The surface this antibody covers is a patch of strands and surrounding loops on a CHRD domain-containing protein from a Balneolaceae bacterium. A tryptophan and a histidine sit on the strands, and several arginines are spread across the site.

Target sequence: MKKITIAFTLSFIISMAGFGQATYNVALTGIEHVPPVGTPAFGNLEVWFDSDTLYVRGTFTDLVGQYWAGHIHFGEPGKTGNRLFRLKADLNENQREGSFHESENKFALRPAQRQALRNGNLYIVISSHRHQMGEIRGQIPRM

Starting antibody Fv: VH: EVQLVESGGGLVQPGGSLRLSCAASGFTFTSYSMHWVRQAPGKGLEWVGLIISDDGYTIYDPKFQDRATISADNSKNTAYLQMNSLRAEDTAVYYCARLKGKRFDYWGQGTLVTVSS VL: DIQMTQSPSSLSASVGDRVTITCRASRDIDDFLNWYQQKPGKAPKVLIYYADDLAEGVPSRFSGSGSGTDYTLTISSLQPEDFATYYCLQYDFYPLTFGQGTKVEIK

Co-folded model of the target and the binder:
Amino acid sequence: MKKITIAFTLSFIISMAGFGQATYNVALTGIEHVPPVGTPAFGNLEVWFDSDTLYVRGTFTDLVGQYWAGHIHFGEPGKTGNRLFRLKADLNENQREGSFHESENKFALRPAQRQALRNGNLYIVISSHRHQMGEIRGQIPRM
Amino acid sequence: EVQLVESGGGLVQPGGSLRLSCAASGFTFTSYSMHWVRQAPGKGLEWVGLIISDDGYTIYDPKFQDRATISADNSKNTAYLQMNSLRAEDTAVYYCARLKGKRFDYWGQGTLVTVSS
Amino acid sequence: DIQMTQSPSSLSASVGDRVTITCRASRDIDDFLNWYQQKPGKAPKVLIYYADDLAEGVPSRFSGSGSGTDYTLTISSLQPEDFATYYCLQYDFYPLTFGQGTKVEIK
Repeated sequence: MKKITIAFTLSFIISMAGFGQATYNVALTGIEHVPPVGTPAFGNLEVWFDSDTLYVRGTFTDLVGQYWAGHIHFGEPGKTGNRLFRLKADLNENQREGSFHESENKFALRPAQRQALRNGNLYIVISSHRHQMGEIRGQIPRM
Repeated sequence: EVQLVESGGGLVQPGGSLRLSCAASGFTFTSYSMHWVRQAPGKGLEWVGLIISDDGYTIYDPKFQDRATISADNSKNTAYLQMNSLRAEDTAVYYCARLKGKRFDYWGQGTLVTVSS
Repeated sequence: DIQMTQSPSSLSASVGDRVTITCRASRDIDDFLNWYQQKPGKAPKVLIYYADDLAEGVPSRFSGSGSGTDYTLTISSLQPEDFATYYCLQYDFYPLTFGQGTKVEIK
């Protein structure tokens, strides 16, 4: 009898463009939400930390409801927690897809929030009017 | 230019029914949620509910859910509010409004419903 | 449901006065708050969204502030066209709920 321990390795692409800082990919999906949401929606975000500030950019598509809000939450993988920061999105006309720009999505972290980032205990949620508690979610990797 | 025009108000007896219309123009109707807000004479604003016109999804204030039905006809760019079992306290001006960018950026002129015997 | 308590219900002020209107939510609404102005016989008009963002075409004498449960609309120097009724609206969760309104009258 053998046991297989599956270690989840977060795939990330290091971007050298413009910043000289490593960026981390965060995929937002319905299956990562707690509880899971059946949706074709998908977010493709990049996140990085520079000095005391966390930055978010990227896109999301195919929300089944119109965009309601985006937030960074405190919480371990598979858990839920309080809202920490509100994201600001530029939406397309039908409001079921949009983008985050880092100029509008930068968050100075207090020491406890910085420690949560180091521990991988921050996550991103996009909610819609059909899923006000969240439609898609992705865990921000340790950094 | 964005325009919202309500119609269908009037005098109705208690227990009666009425269907209000909100004709929209100047924007892609299926891209937005359309909301109904009412205001009794001399009183404040009260949200009734919404429709997302592209998929027909509706949300109501629970106070109205048993008596109100919101619908849309996308071929006419028109949202509807059906109110049944009307009471005197349903006397109000009924507005439709478009939600864009987390705010009601355009409103119609309102249509008056009077419930009186 | 999230209750919105607005105060005062009315006030009298002169042109040039600084006016403040407050709105309290029954729970934290994370700045999901708008301010609307309504003149008699007219539909409401948005002034402020996201608690402190000025809507297009709104004069800079209007400002919003606050967080959590407590929010304030300020008119820094009241003008003749500002005599109206003002409403806050929370949009954190459905049902959307308005404050009961504040009537600003000329004195």

All structures and binding outcomes here come from computational prediction, with nothing measured. HC and LC mark the antibody's heavy and light chains, each numbered sequentially, and residues without a chain label belong to the target. Each round tests its swaps on the baseline, the best design so far.

Round 1. Does swapping LC aspartate 92 to tryptophan and LC tyrosine 94 to phenylalanine raise binding? The aspartate makes a salt bridge with Arg83 and a backbone hydrogen bond to Trp68, while the tyrosine rests against Trp68 and Gln132.

Prediction: It doesn't; it lowers binding sharply. No reliable bound structure emerges. Losing the salt bridge is a plausible cause, though the two swaps can't be separated here.

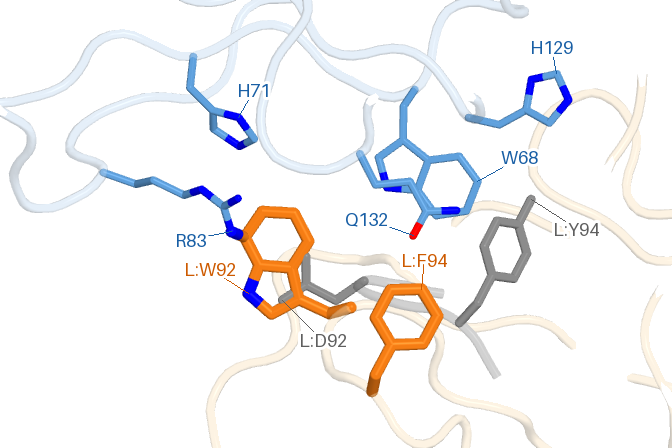
LC aspartate 92 to tryptophan and LC tyrosine 94 to phenylalanine near Trp68, Arg83 and Gln132, with old side chains gray, new ones orange and the target blue. Each close-up shows one of several predicted models, with close polar atoms joined by dashes; the text counts only contacts that most of the models share.

Round 2. Can I order LC tyrosine 94 to lysine without worrying about losing binding? This removes the ring lying against Trp68 and Gln132.

Prediction: Yes, binding should hold steady. The lysine leans on His129 and makes a backbone hydrogen bond to Gln132, while HC Leu99 picks up Trp68 and HC Ser31 bonds to Glu93. These gains may offset the lost ring. The baseline stays.

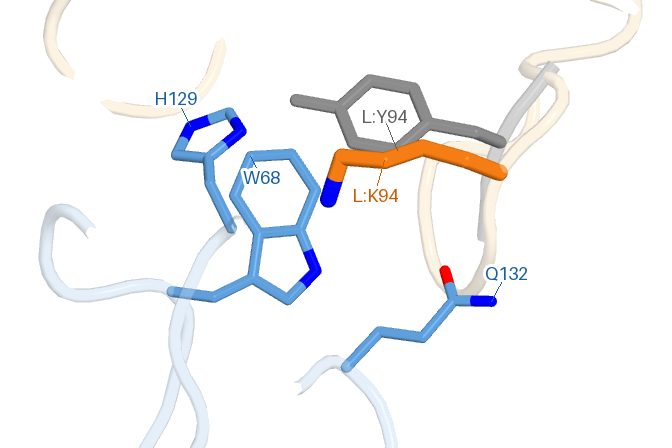
LC tyrosine 94 to lysine, with Trp68, His129 and Gln132.

Round 3. In which direction does LC aspartate 92 to glutamine push binding? A neutral amide replaces the acid paired with Arg83.

Prediction: Steeply downward. The complex can no longer be modelled with confidence. Glutamine can hydrogen bond but cannot form a salt bridge, so the charge probably matters.

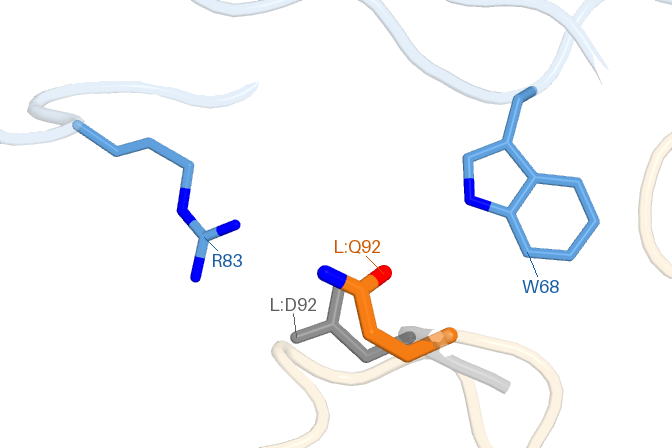
LC aspartate 92 to glutamine, with Trp68 and Arg83.

Round 4. Does swapping HC tyrosine 57 to phenylalanine and LC phenylalanine 32 to tyrosine raise binding? The HC ring touches His129 and Arg130, and the LC ring touches Ala69, His71 and Arg86.

Prediction: It does, and both swaps join the baseline. HC Phe57 keeps its contacts. LC Tyr32 gives up Ala69 but adds a hydrogen bond to His71, which may explain the gain even though LC Asp31 loses its salt bridge with Arg86. Neither swap is tested alone.

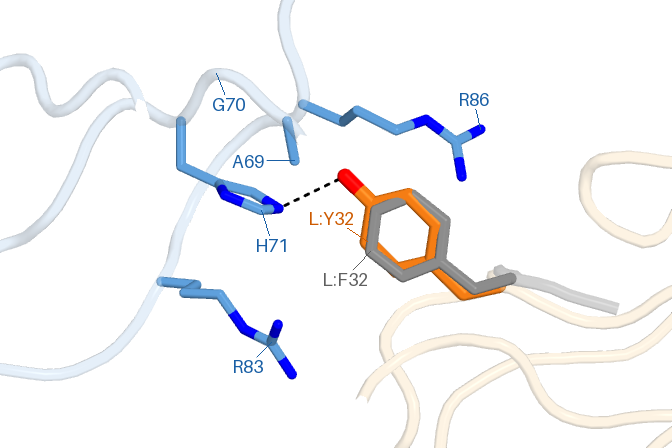
LC phenylalanine 32 to tyrosine, with Ala69, His71 and Arg86.

Round 5. Can I order HC leucine 50 to phenylalanine and LC tyrosine 32 to phenylalanine without risking binding? The leucine only grazes His129, and the tyrosine bonds to His71.

Prediction: No, binding likely drops. HC Phe50 presses on His129 while HC Phe57 loses that contact, and the hydrogen bond from LC position 32 disappears. This fits a useful role for the hydroxyl, but crowding near His129 could also contribute.

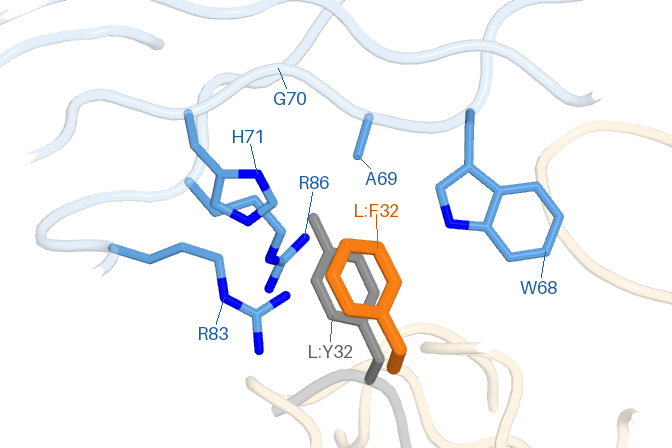
LC tyrosine 32 to phenylalanine, with Ala69, His71 and Arg86.

Round 6. In which direction does HC serine 33 to asparagine push binding? The serine brushes Gln66 and His129.

Prediction: Far downward, with no dependable bound structure. Such light contacts don't explain the drop, though there may be no room for a larger side chain.

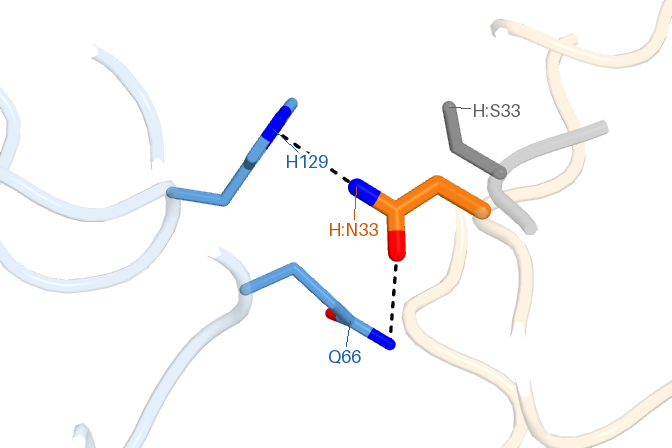
HC serine 33 to asparagine, with Gln66 and His129.

Round 7. Does swapping HC isoleucine 52 to glutamine and LC phenylalanine 93 to tryptophan raise binding? The isoleucine sits against Gln66 and His129, the phenylalanine against Gln132 and Met133.

Prediction: It doesn't; binding is flat, so the baseline stands. HC Gln52 hydrogen bonds to His129 and the Gln66 backbone, and LC Trp93 keeps the old ring's partners. Meanwhile HC Ser31 loses a bond to Gln95 and HC Phe57 leaves His129, so gains and losses may cancel.

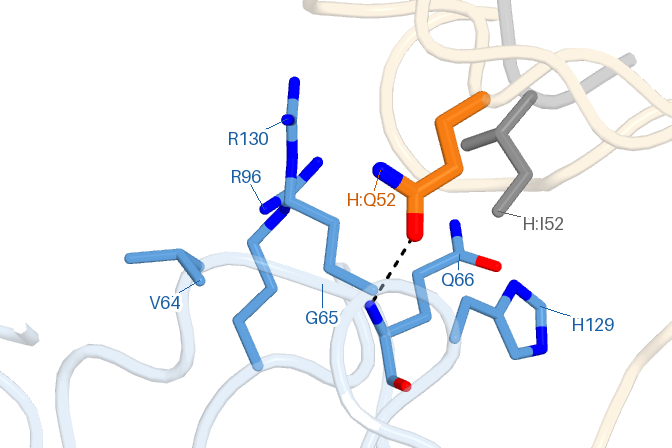
HC isoleucine 52 to glutamine, with Gln66 and His129.

Round 8. Can I safely order LC aspartate 92 to glutamine on the present baseline? The aspartate still holds Arg83 and, through its backbone, Trp68.

Prediction: No, binding likely plummets. Again no convincing complex forms, so the round 4 swaps don't appear to make up for the missing acid.

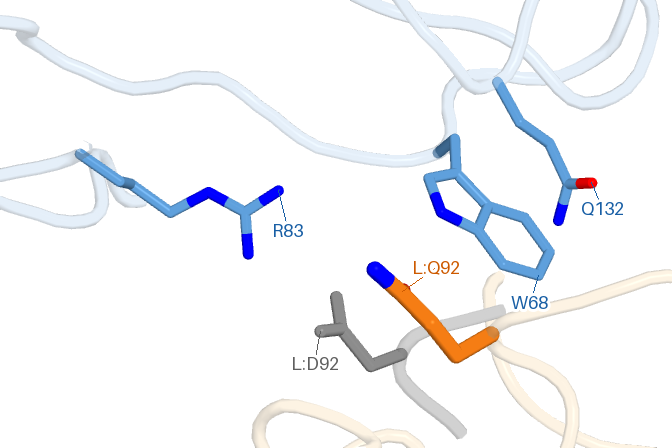
LC aspartate 92 to glutamine, with Trp68, Arg83 and Gln132.

Round 9. In which direction do HC isoleucine 52 to leucine and LC aspartate 30 to methionine push binding? The isoleucine touches Gln66 and His129, while the aspartate bonds to His71 and forms a salt bridge with Arg83.

Prediction: Upward, and both swaps are carried forward. HC Leu52 stays against His129 as HC Phe57 slips off it. LC Met30 lies along Arg83 and reaches Phe85. That nonpolar contact may outweigh the lost polar ones, especially with LC Asp92 still pairing with Arg83, but the credit belongs to the pair.

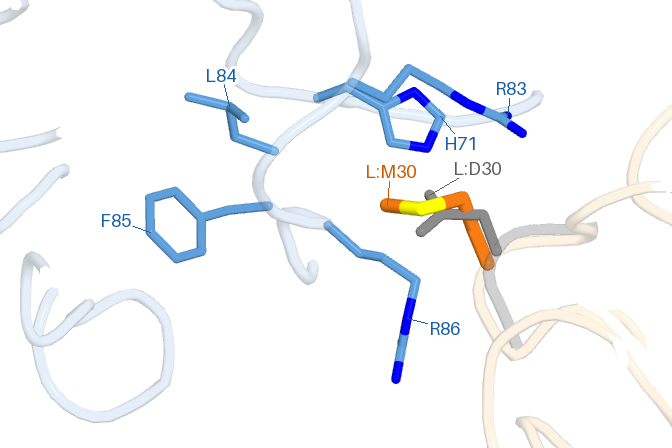
LC aspartate 30 to methionine, with His71, Arg83 and Phe85.

Round 10. Does swapping LC phenylalanine 93 to lysine and LC leucine 96 to glutamate raise binding? The phenylalanine covers Gln132 and Met133, and the leucine meets Trp68.

Prediction: It doesn't; it lowers it. Neither new side chain finds a lasting partner, and LC Asp92 and LC Tyr94 both lose Trp68, although LC Asp53 gains a salt bridge with Lys88. Charges seem poorly suited to these nonpolar contacts.

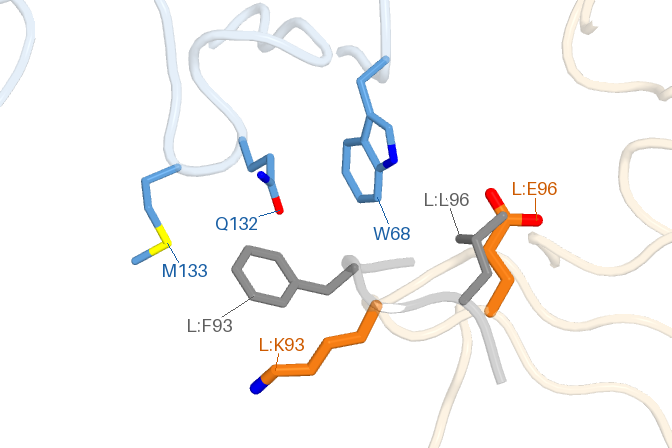
LC phenylalanine 93 to lysine and LC leucine 96 to glutamate, with Trp68, Gln132 and Met133.

Round 11. Can I order LC tyrosine 91 to threonine without worrying about losing binding? The tyrosine makes only glancing contact with Trp68.

Prediction: Yes, binding should improve, and this becomes the baseline. The threonine is just as marginal against Trp68, but LC Asp53 gains a salt bridge with Lys88. The benefit is probably indirect, perhaps because the smaller side chain lets nearby loops settle.

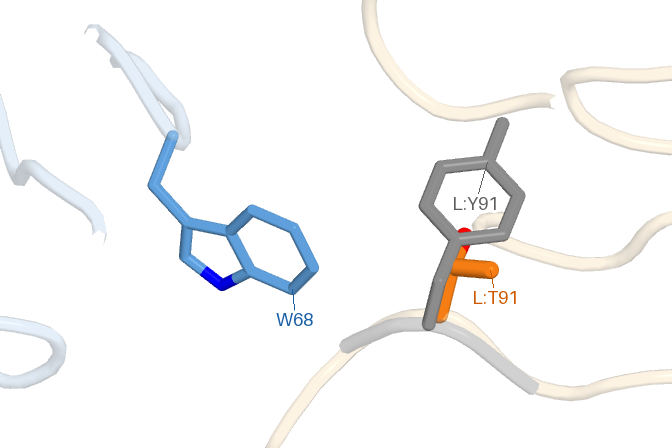
LC tyrosine 91 to threonine, with Trp68.

Round 12. In which direction do HC tyrosine 32 to arginine and LC aspartate 92 to serine push binding? The tyrosine skims Gln66 and Gln95, and the aspartate engages Arg83 and Trp68.

Prediction: Sharply downward. HC Arg32 gains a salt bridge with Glu93, but LC Ser92 offers Arg83 only a hydrogen bond, and LC Phe93 loses Gln132 and Met133. Given the glutamine results, the missing acid is the likelier cause.

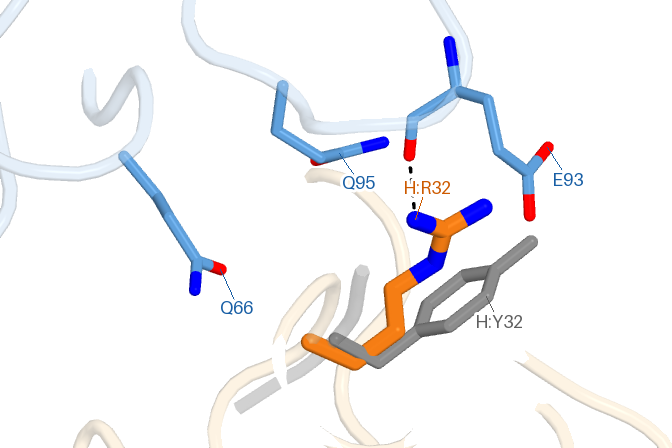
HC tyrosine 32 to arginine, with Gln66, Glu93 and Gln95.

Round 13. Does swapping LC tyrosine 50 to isoleucine and LC aspartate 92 to glutamate raise binding? The tyrosine lies against Arg86, and the aspartate bridges to Arg83.

Prediction: It doesn't; binding falls. LC Glu92 preserves the salt bridge and the backbone bond to Trp68, but LC Ile50 hardly reaches Arg86 and LC Tyr94 loses His129. A flat ring may suit the arginine better, or the longer acid may shift its loop.

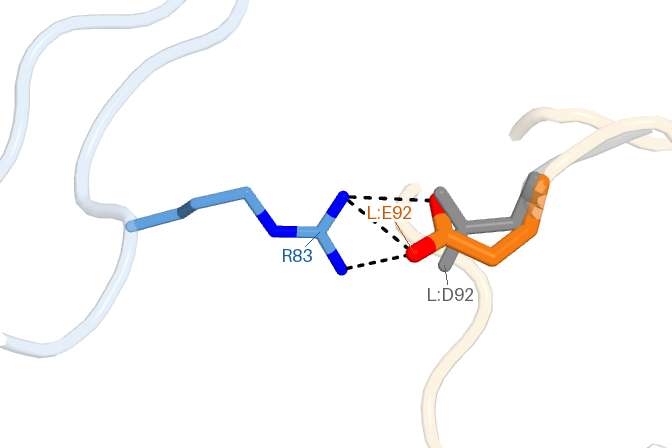
LC aspartate 92 to glutamate, with Arg83.

Round 14. Can I order LC aspartate 53 to glycine and LC leucine 96 to tyrosine without risking binding? The aspartate pairs with Lys88, and the leucine rests on Trp68.

Prediction: No, binding likely drops a long way. The glycine has no stable contact, the tyrosine only brushes Trp68, and HC Ser31 stops packing against Glu93. The lost charge pair and a poor fit for the bulkier ring could both be responsible.

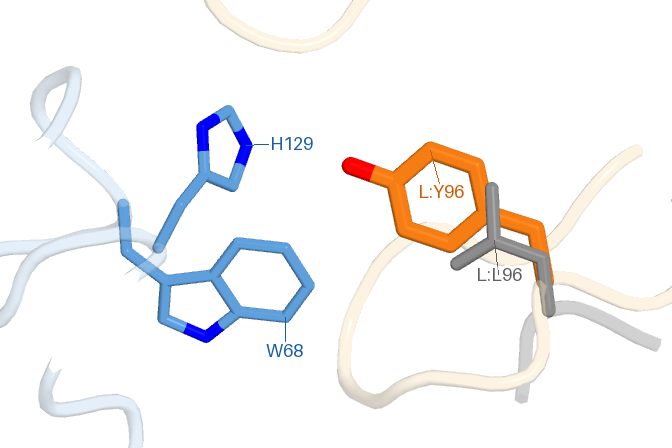
LC leucine 96 to tyrosine, with Trp68 and His129.

Round 15. In which direction do HC serine 31 to isoleucine and LC tyrosine 32 to leucine push binding? The serine hydrogen bonds with Glu93 and Gln95, while the tyrosine bonds to His71 and touches Arg86.

Prediction: Strongly downward. HC Ile31 makes backbone bonds to Gln66 and Gln95 and touches Glu93 and Asn94, but loses the hydrogen bond to Glu93. LC Leu32 keeps only Arg86, and LC Tyr94 leaves His129. Losing hold of His71 probably contributes, as it may in round 5.

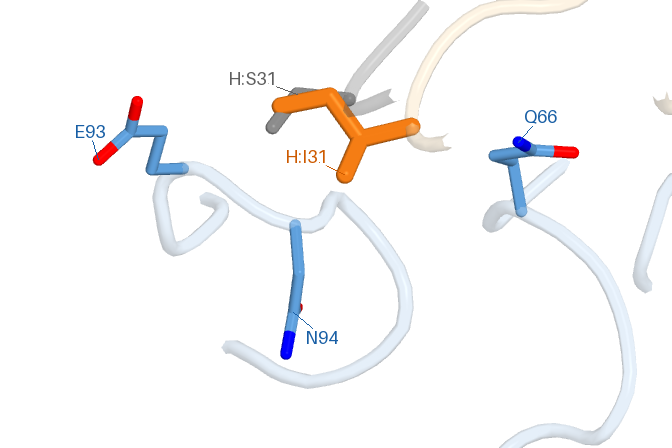
HC serine 31 to isoleucine, with Gln66, Glu93 and Asn94.

The best design is the baseline from round 11, predicted to bind far better than the start. It carries HC Leu52, HC Phe57, LC Met30, LC Tyr32 and LC Thr91.

Final sequence: VH: EVQLVESGGGLVQPGGSLRLSCAASGFTFTSYSMHWVRQAPGKGLEWVGLILSDDGFTIYDPKFQDRATISADNSKNTAYLQMNSLRAEDTAVYYCARLKGKRFDYWGQGTLVTVSS VL: DIQMTQSPSSLSASVGDRVTITCRASRDIMDYLNWYQQKPGKAPKVLIYYADDLAEGVPSRFSGSGSGTDYTLTISSLQPEDFATYYCLQTDFYPLTFGQGTKVEIK

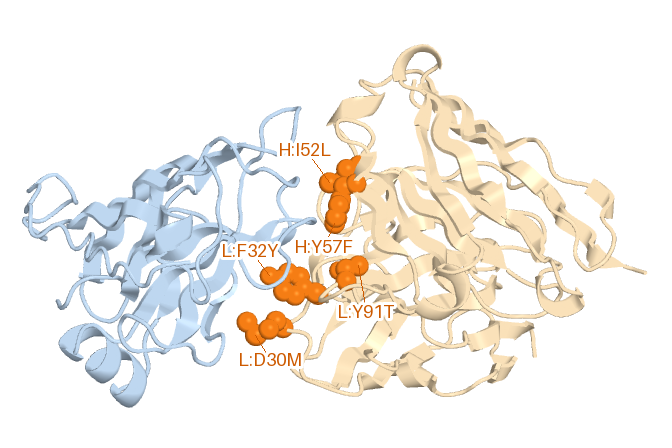
The final complex, with the target pale blue, the antibody pale orange and side chains changed from the start as orange spheres.

So what does this target want? Above all, the predictions favor aspartate at LC 92 facing Arg83: every design with a neutral residue there fares far worse. The modelled interface also pairs LC Asp53 with Lys88, and HC Asp54 and HC Asp55 with Arg96 and Arg130, though the HC pair is never varied.

Around these charges, the predictions favor tyrosine at LC 32 for His71, a ring at LC 50 against Arg86, methionine at LC 30 reaching Phe85, an aromatic at LC 93 over Gln132 and Met133, and leucine at LC 96 against Trp68. Most of these preferences rest on paired swaps, so they are less certain. Single swaps support threonine over tyrosine at LC 91 and serine over asparagine at HC 33, while LC 94 and HC 52 appear more tolerant.

The changes to avoid, by these predictions, are neutralizing LC 92, enlarging HC 33, and putting charges at LC 93 and LC 96 together.